Substitutions in a minibinder against an Entamoeba helicase domain protein

The target is an Entamoeba protein containing a helicase superfamily 3 single-stranded DNA/RNA virus domain.

Target sequence: MSVEKGGIFEETVRKAIEGKNIFLWGKTGTGKTFTANEVCKRVGQIIPYNKSTSKLWRNYKKQKVVLLDDIDKDSVNYIKSSIFTWGDYYNFEAQISSKEDDTIIINPVNYTLIITSTFSPEELFEFKSSYEVEKFHRLFKVVHTDENYLDF

Starting binder sequence: MSEEERLNSDIKILIFAGMGTISEAKDDWDYMSEKERKELIELLKELRDLTKFYIELAKKRGNKNYKKLEKLLKKLEEIIEELS

The predicted pose of the binder on its target:
């Protein structure tokens, strides 16, 4: 296998992260943001769309990765109602400015949503039912960095 | 980027992709079609083979992070055996 000459590494990584969203969590300094950015570079060769916690999709240009970076227990309150929309499979209408009728249709199948946090999904979202827990894990692959896998 | 920095980046990305795919296998197996299950097993085997390659590369270059890849390899081999 000629990993150094082909895109075998990049192709395999692309297959591993496409089609399902990612929740990357662990203590500060465990390489979460660095890893998310390196994956974007390798998979899409583009800078990701850095999504704010608001409902506005200002300047969205159909990037292949949408990044919600460094979500904490305060900022999560702004996205709880949206996470199952932005991470699901169905088109949704999104505002792109403060003008309420300034909207576009976004198809989440066309991007991977990556969320980073110091908290686990259960700590962060405080899911209220087993249904919500099951739905989150069907939509997101969860990677925990505190086992020293990404801390180097 | 130095050769060593590139190797560390490759190792980190491979662990990320491997652990994410293991998470998918554990959480979604019962909901997958036969086609999706075959594709997932194939992907896990590709990740296993890359992990084996990078372990040997890291050892050759004296990069001690091969030990992290050995932990990943064990997890990959376990899930492949469980699901195959």
């Amino acid at each position: 296998m000629s990993v150094e000459k082909g895109g075998i590494f990049e192709e395999t990584v692309r297959k591993a992260i496409e089609g399902k969203n990612i929740f990357l969590w662990g203590k500060t300094g465990t390489g979460k943001t660095f890893t998310a950015n390196e994956v974007c570079k390798r998979v899409g060769q583009i800078i990701p769309y850095n999504k704010s916690t608001s409902k506005l999709w200002r300047n969205y240009k159909k990037q292949k990765v949408v990044l919600l970076d460094d979500i904490d227990k305060d900022s999560v309150n702004y996205i709880k109602s949206s996470i199952f929309t932005w991470g699901d499979y169905y088109n949704f209408e999104a505002q792109i400015s403060s003008k309420e009728d300034d909207t576009i249709i976004i198809n989440p199948v066309n991007y991977t949503l990556i969320i980073t946090s110091t908290f686990s999904p259960e700590e962060l979202f405080e899911f209220k039912s087993s249904y919500e827990v099951e739905k989150f894990h069907r939509l997101f692959k969860v990677v925990h960095t505190d086992e020293n896998y990404l801390d180097f | 980027m130095s050769e060593e920095e590139r190797l560390n980046s490759d190792i980190k990305i491979l662990i990320f992709a491997g652990m994410g795919t293991i998470s998918e296998a554990k959480d979604d197996w019962d909901y997958m079609s036969e086609k999706e299950r075959k594709e997932l097993i194939e992907l896990l085997k590709e990740l296993r083979d890359l992990t084996k390659f990078y372990i040997e590369l890291a050892k050759k270059r004296g990069n001690k992070n091969y030990k992290k890849l050995e932990k990943l390899l064990k997890k990959l081999e376990e899930i492949i055996e469980e699901l195959s």

All structures here, and all gains, losses and neutral effects, are computed rather than measured.

The sequence containing S9H, L43F and K71R is predicted to bind much more loosely than the starting design. Originally, binder S9 hydrogen-bonds to target E38, L43 rests against target K15 and A16, and K71 lies on target Y149. The larger side chains may crowd these sites, but the variant cannot be placed reliably, so the cause stays open.

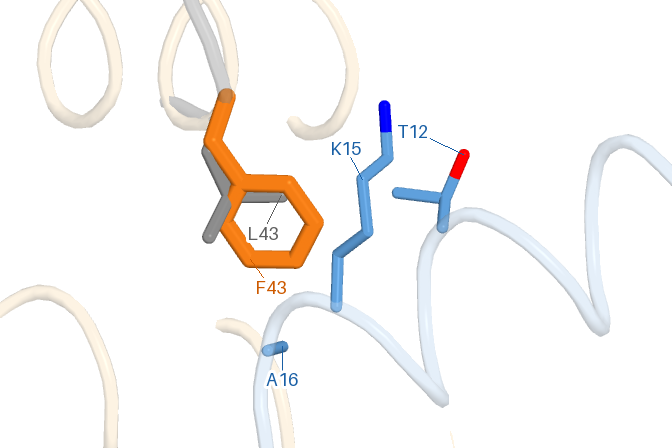
L43F overlaid on the earlier pose near target T12, K15 and A16, with the old side chain gray, the new one orange and target residues blue. These views use one predicted model apiece and draw its polar contacts as dashes; the text counts only contacts that most of the models share.

With Y31W, the binder is expected to bind about as tightly. Neither ring keeps a lasting contact with the target from this spot on the first helix, which probably explains the indifference. The starting design remains the running best.

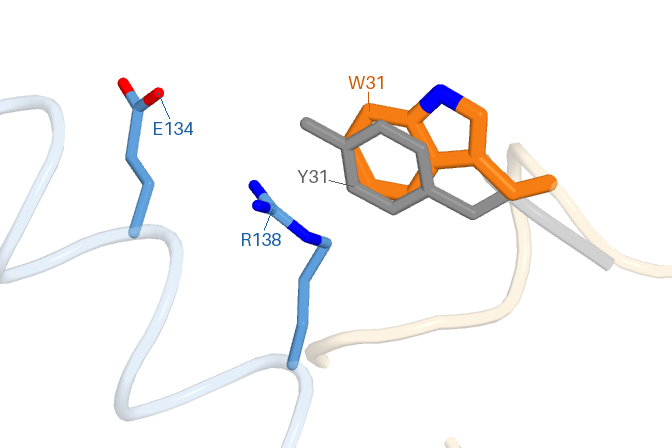
Y31W with target E134 and R138.

Under D10E, T21D and L50M, predicted binding is far worse. Beforehand, binder D10 touches target F9 and forms a salt bridge with target R42, T21 grazes target A16, and L50 covers target M1, F9 and T12. A new charge beside the nonpolar A16 could be costly, but no dependable pose emerges to check that.

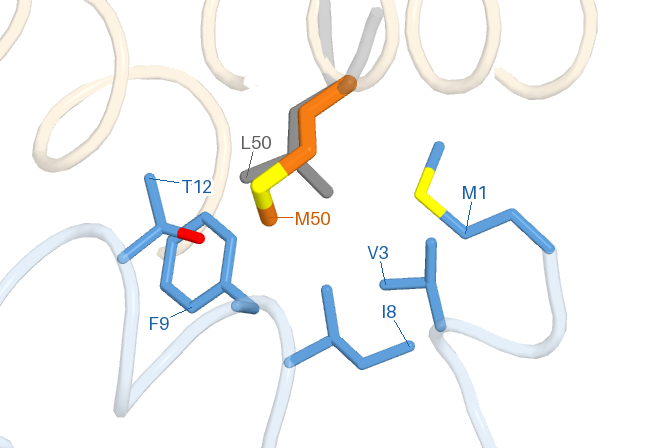
L50M overlaid on the earlier pose near target M1, V3, I8, F9 and T12.

The sequence containing D10N, G20E and K68Y is also predicted to bind much more loosely, and its placement is uncertain. D10N removes the charge that pairs with target R42, G20E puts a long acidic side chain where glycine skims target K141 and V143, and K68Y replaces a lysine lying on target Y149 and F152. Any of these could be responsible.

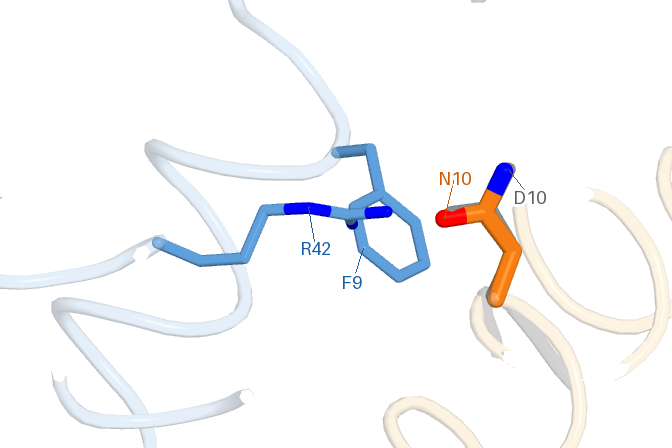
D10N overlaid on the earlier pose near target F9 and R42.

With G20A, the binder is expected to bind more tightly. The added methyl group turns a glancing contact into proper packing against target K141, and binder M19 picks up target N148. Alanine also favors a helix more than glycine does, so it plausibly both fills a small gap and steadies the first helix. This becomes the running best.

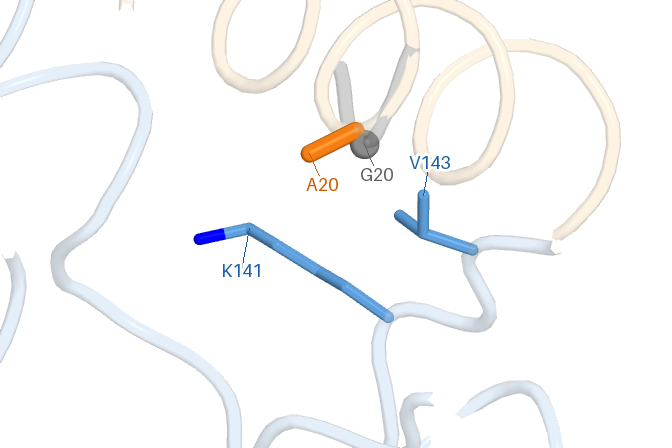
G20A with target K141 and V143.

Under K12R, F16I and R37Q, predicted binding is better again. Binder R12 keeps the lysine's contacts with target F34 and F152, including a hydrogen bond to the F152 backbone, and adds target T35 and L150. Its broad guanidinium group may suit these aromatic surroundings. Binder I16 keeps only target T35 and L150, giving up the phenylalanine's reach to I17, I22, L24 and V143, while position 37 stays off the interface. The credit cannot be divided, and all three join G20A in the running best.

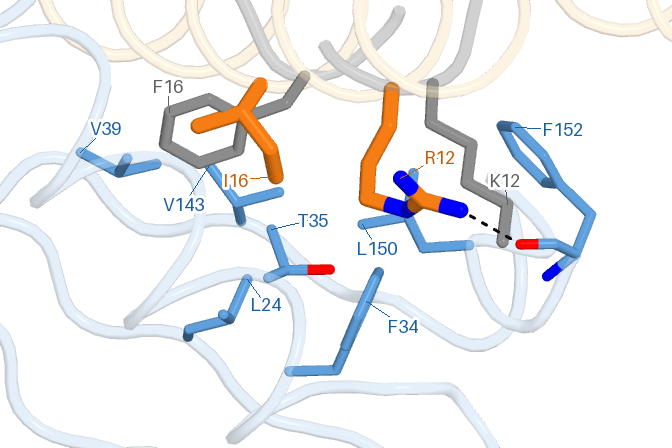
F16I and K12R with target L24, F34, T35, V39, V143, L150 and F152.

The sequence containing D27N is predicted to bind with roughly unchanged tightness. Acid and amide both sit against target H137, so the charge seems dispensable here. The running best keeps D27.

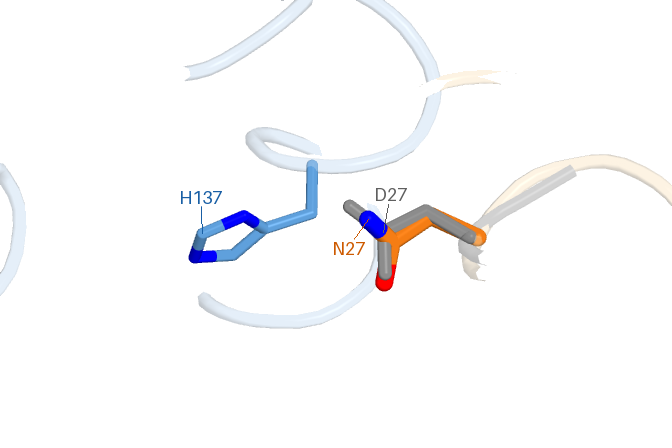
D27N with target H137.

With E24I, the binder is expected to bind far less tightly. Binder E24 forms a salt bridge with target K20 and leans on target K141. Isoleucine touches both lysines but cannot balance their charge, and binder S23 loses its hydrogen bond to the backbone of target V142. Losing these polar interactions is the likely cost, and a new salt bridge from binder D28 to target K141 does not make up for it.

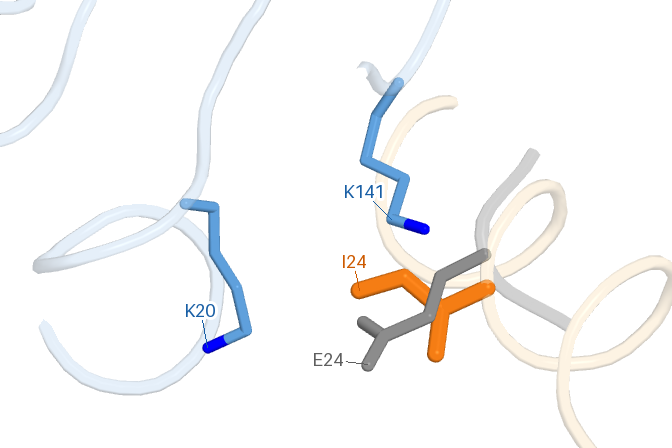
E24I with target K20 and K141.

Under R6Q, I16F and M19L, predicted binding is essentially unaffected. The restored binder F16 reaches target I17, I22, L24, T35, V39 and V143. Binder L19 keeps methionine's contact with target V143 and adds Y149, while Q6 only brushes target R42. The wider hydrophobic coverage brings no net gain, so the running best stands.

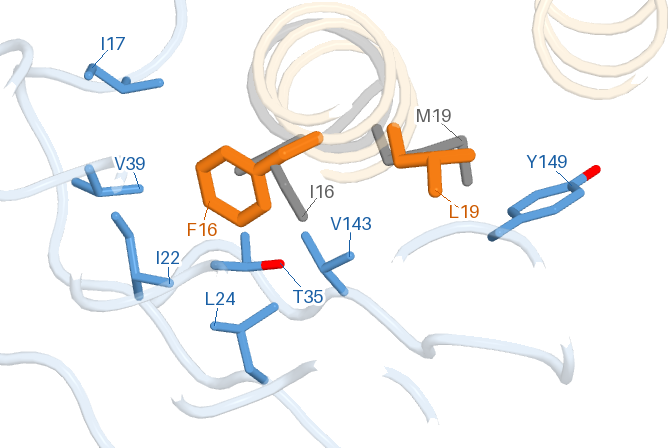
I16F and M19L with target I17, I22, L24, T35, V39, V143 and Y149.

The sequence containing I16F, A20V and E46A is likewise predicted to bind about as tightly, and is not kept. Binder F16 again spreads across the hydrophobic patch, and V20 adds target I22. On the second helix, A46 gives up glutamate's hydrogen bond to target T12 and salt bridge with target K15. Gains and losses may cancel, or each may be small.

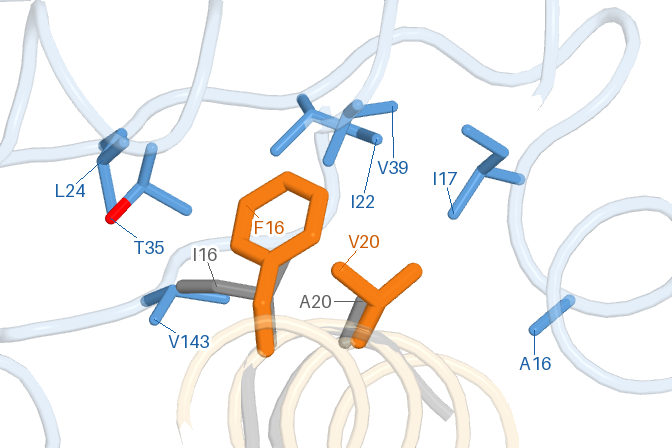
I16F and A20V with target A16, I17, I22, L24, T35, V39 and V143.

With N8S, S9D and R12K, the binder is expected to bind less tightly. Binder S8 largely lets go of target F152, and K12 loses target F34, T35 and the hydrogen bond to the F152 backbone. Binder S9 hydrogen-bonds to target E38 and R42, whereas D9 loses both bonds and brings a negative charge close to E38. Repulsion and thinner packing probably both contribute.

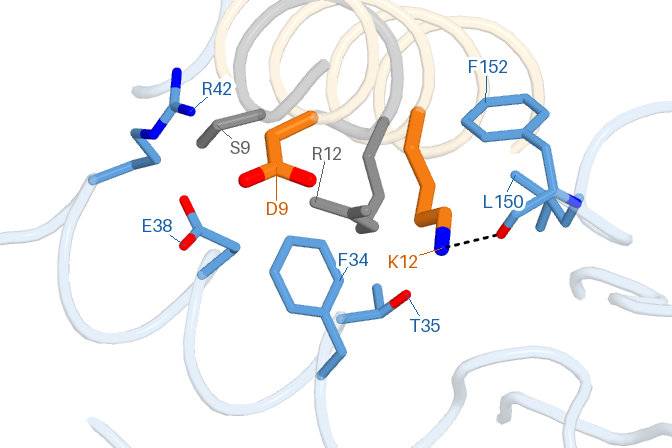
R12K and S9D with target F34, T35, E38, R42, L150 and F152.

Under E24D, L43N and E46M, predicted binding is far worse. Binder D24 forms salt bridges with both target K20 and K141, so charge pairing survives. However, N43 nearly abandons leucine's patch on target K15 and A16, and M46 trades its polar bonds for nonpolar contact with target I8 and T12. Since an earlier variant tolerates losing E46, L43N is a reasonable suspect, though it is not isolated.

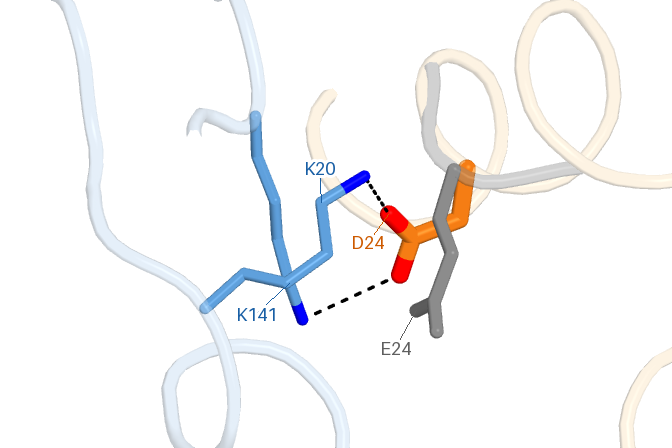
E24D with target K20 and K141.

The sequence containing I13Q, T21I and F53M is predicted to bind more loosely. Binder I13 nestles among target F9, V13, E38, V39 and R42, while glutamine retains only R42, to which it hydrogen-bonds. Binder I21 sits more firmly on target A16, but M53 loses phenylalanine's contact with target V3. Vacating the largely hydrophobic site around position 13 seems the likeliest cause.

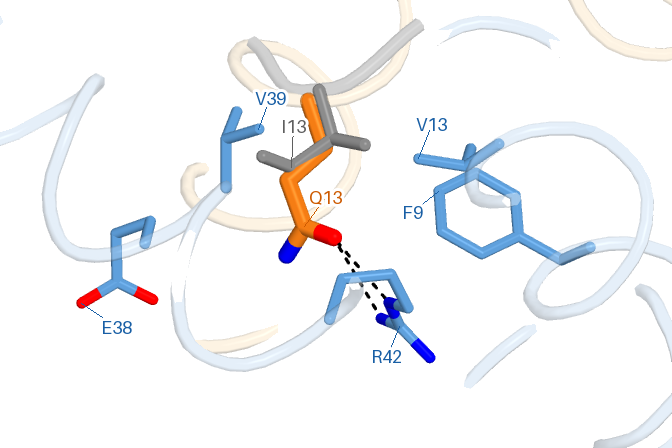
I13Q with target F9, V13, E38, V39 and R42.

With I11S, L14F and S23V, the binder is expected to bind far less tightly. Binder S11 loses target F152, and the bulkier F14 touches target V13 as well as F9. Binder V23 lies against target K141 and V143 but lacks the hydroxyl that bonds to the V142 backbone. The whole pose shifts, and binder S9 loses both hydrogen bonds, suggesting that at least one of the replaced residues helps hold the helix in register.

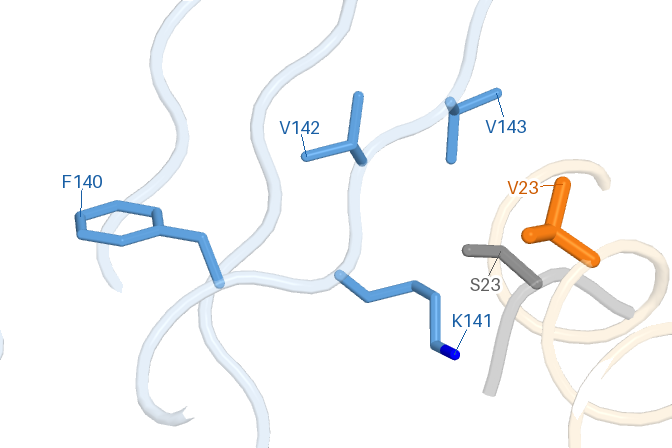
S23V with target F140, K141, V142 and V143.

Under A20V, E42S and E81K, predicted binding is about the same. Binder positions 42 and 81 stay off the target before and after. V20 keeps target K141 and again adds I22, so valine appears to fit without improving on alanine, which stays in the running best.

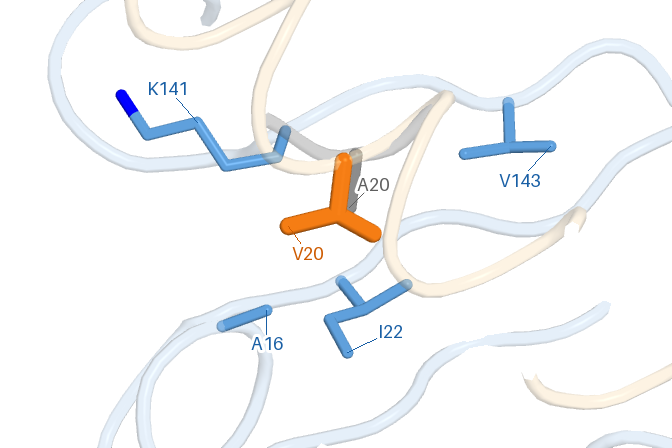
A20V with target A16, I22, K141 and V143.

The sequence containing R12Y is predicted to bind with much the same tightness, and is not kept. Tyrosine covers target F34, T35, L150 and F152 as arginine does, and adds E38. It replaces the hydrogen bond to the F152 backbone with bonds to target T35 and the G31 backbone. A large, flat group that can hydrogen-bond seems to matter more here than positive charge.

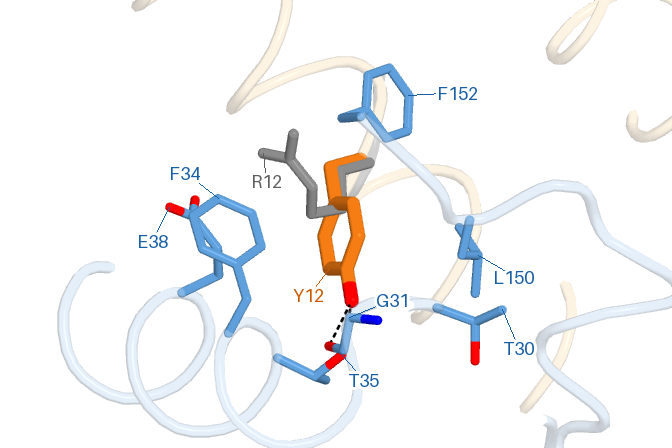
R12Y with target T30, G31, F34, T35, E38, L150 and F152.

The overall best design carries K12R, F16I, G20A and R37Q, and is predicted to bind far better than the starting design.

Final binder sequence: MSEEERLNSDIRILIIAGMATISEAKDDWDYMSEKEQKELIELLKELRDLTKFYIELAKKRGNKNYKKLEKLLKKLEEIIEELS

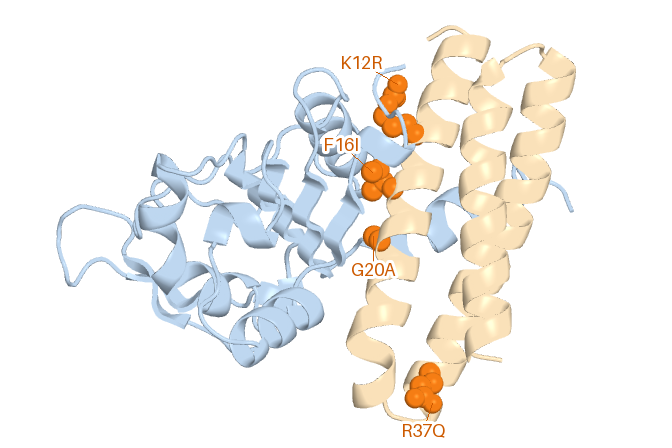
The whole final complex, with the target pale blue, the binder pale orange and side chains that differ from the start as orange spheres.

The predictions favor an interface carried mainly by the binder's first helix. Single substitutions give the clearest guidance: alanine over glycine at binder position 20, an acid facing target K20 at 24, and either arginine or tyrosine at 12, against target F34, L150 and F152. Binder positions 27 and 31 tolerate conservative changes.

Grouped substitutions give softer guidance. The predictions favor hydrophobic side chains at binder position 13, by target F9, V13 and V39, and at 43, by target K15 and A16. They also favor keeping the serines at 9 and 23 for hydrogen bonding, and D10 opposite target R42. Isoleucine and phenylalanine both appear acceptable at 16, as does valine at 20. The changes they disfavor are an acid beside target E38, polar replacements at the hydrophobic anchors, and nonpolar replacements for binder S23 or E24.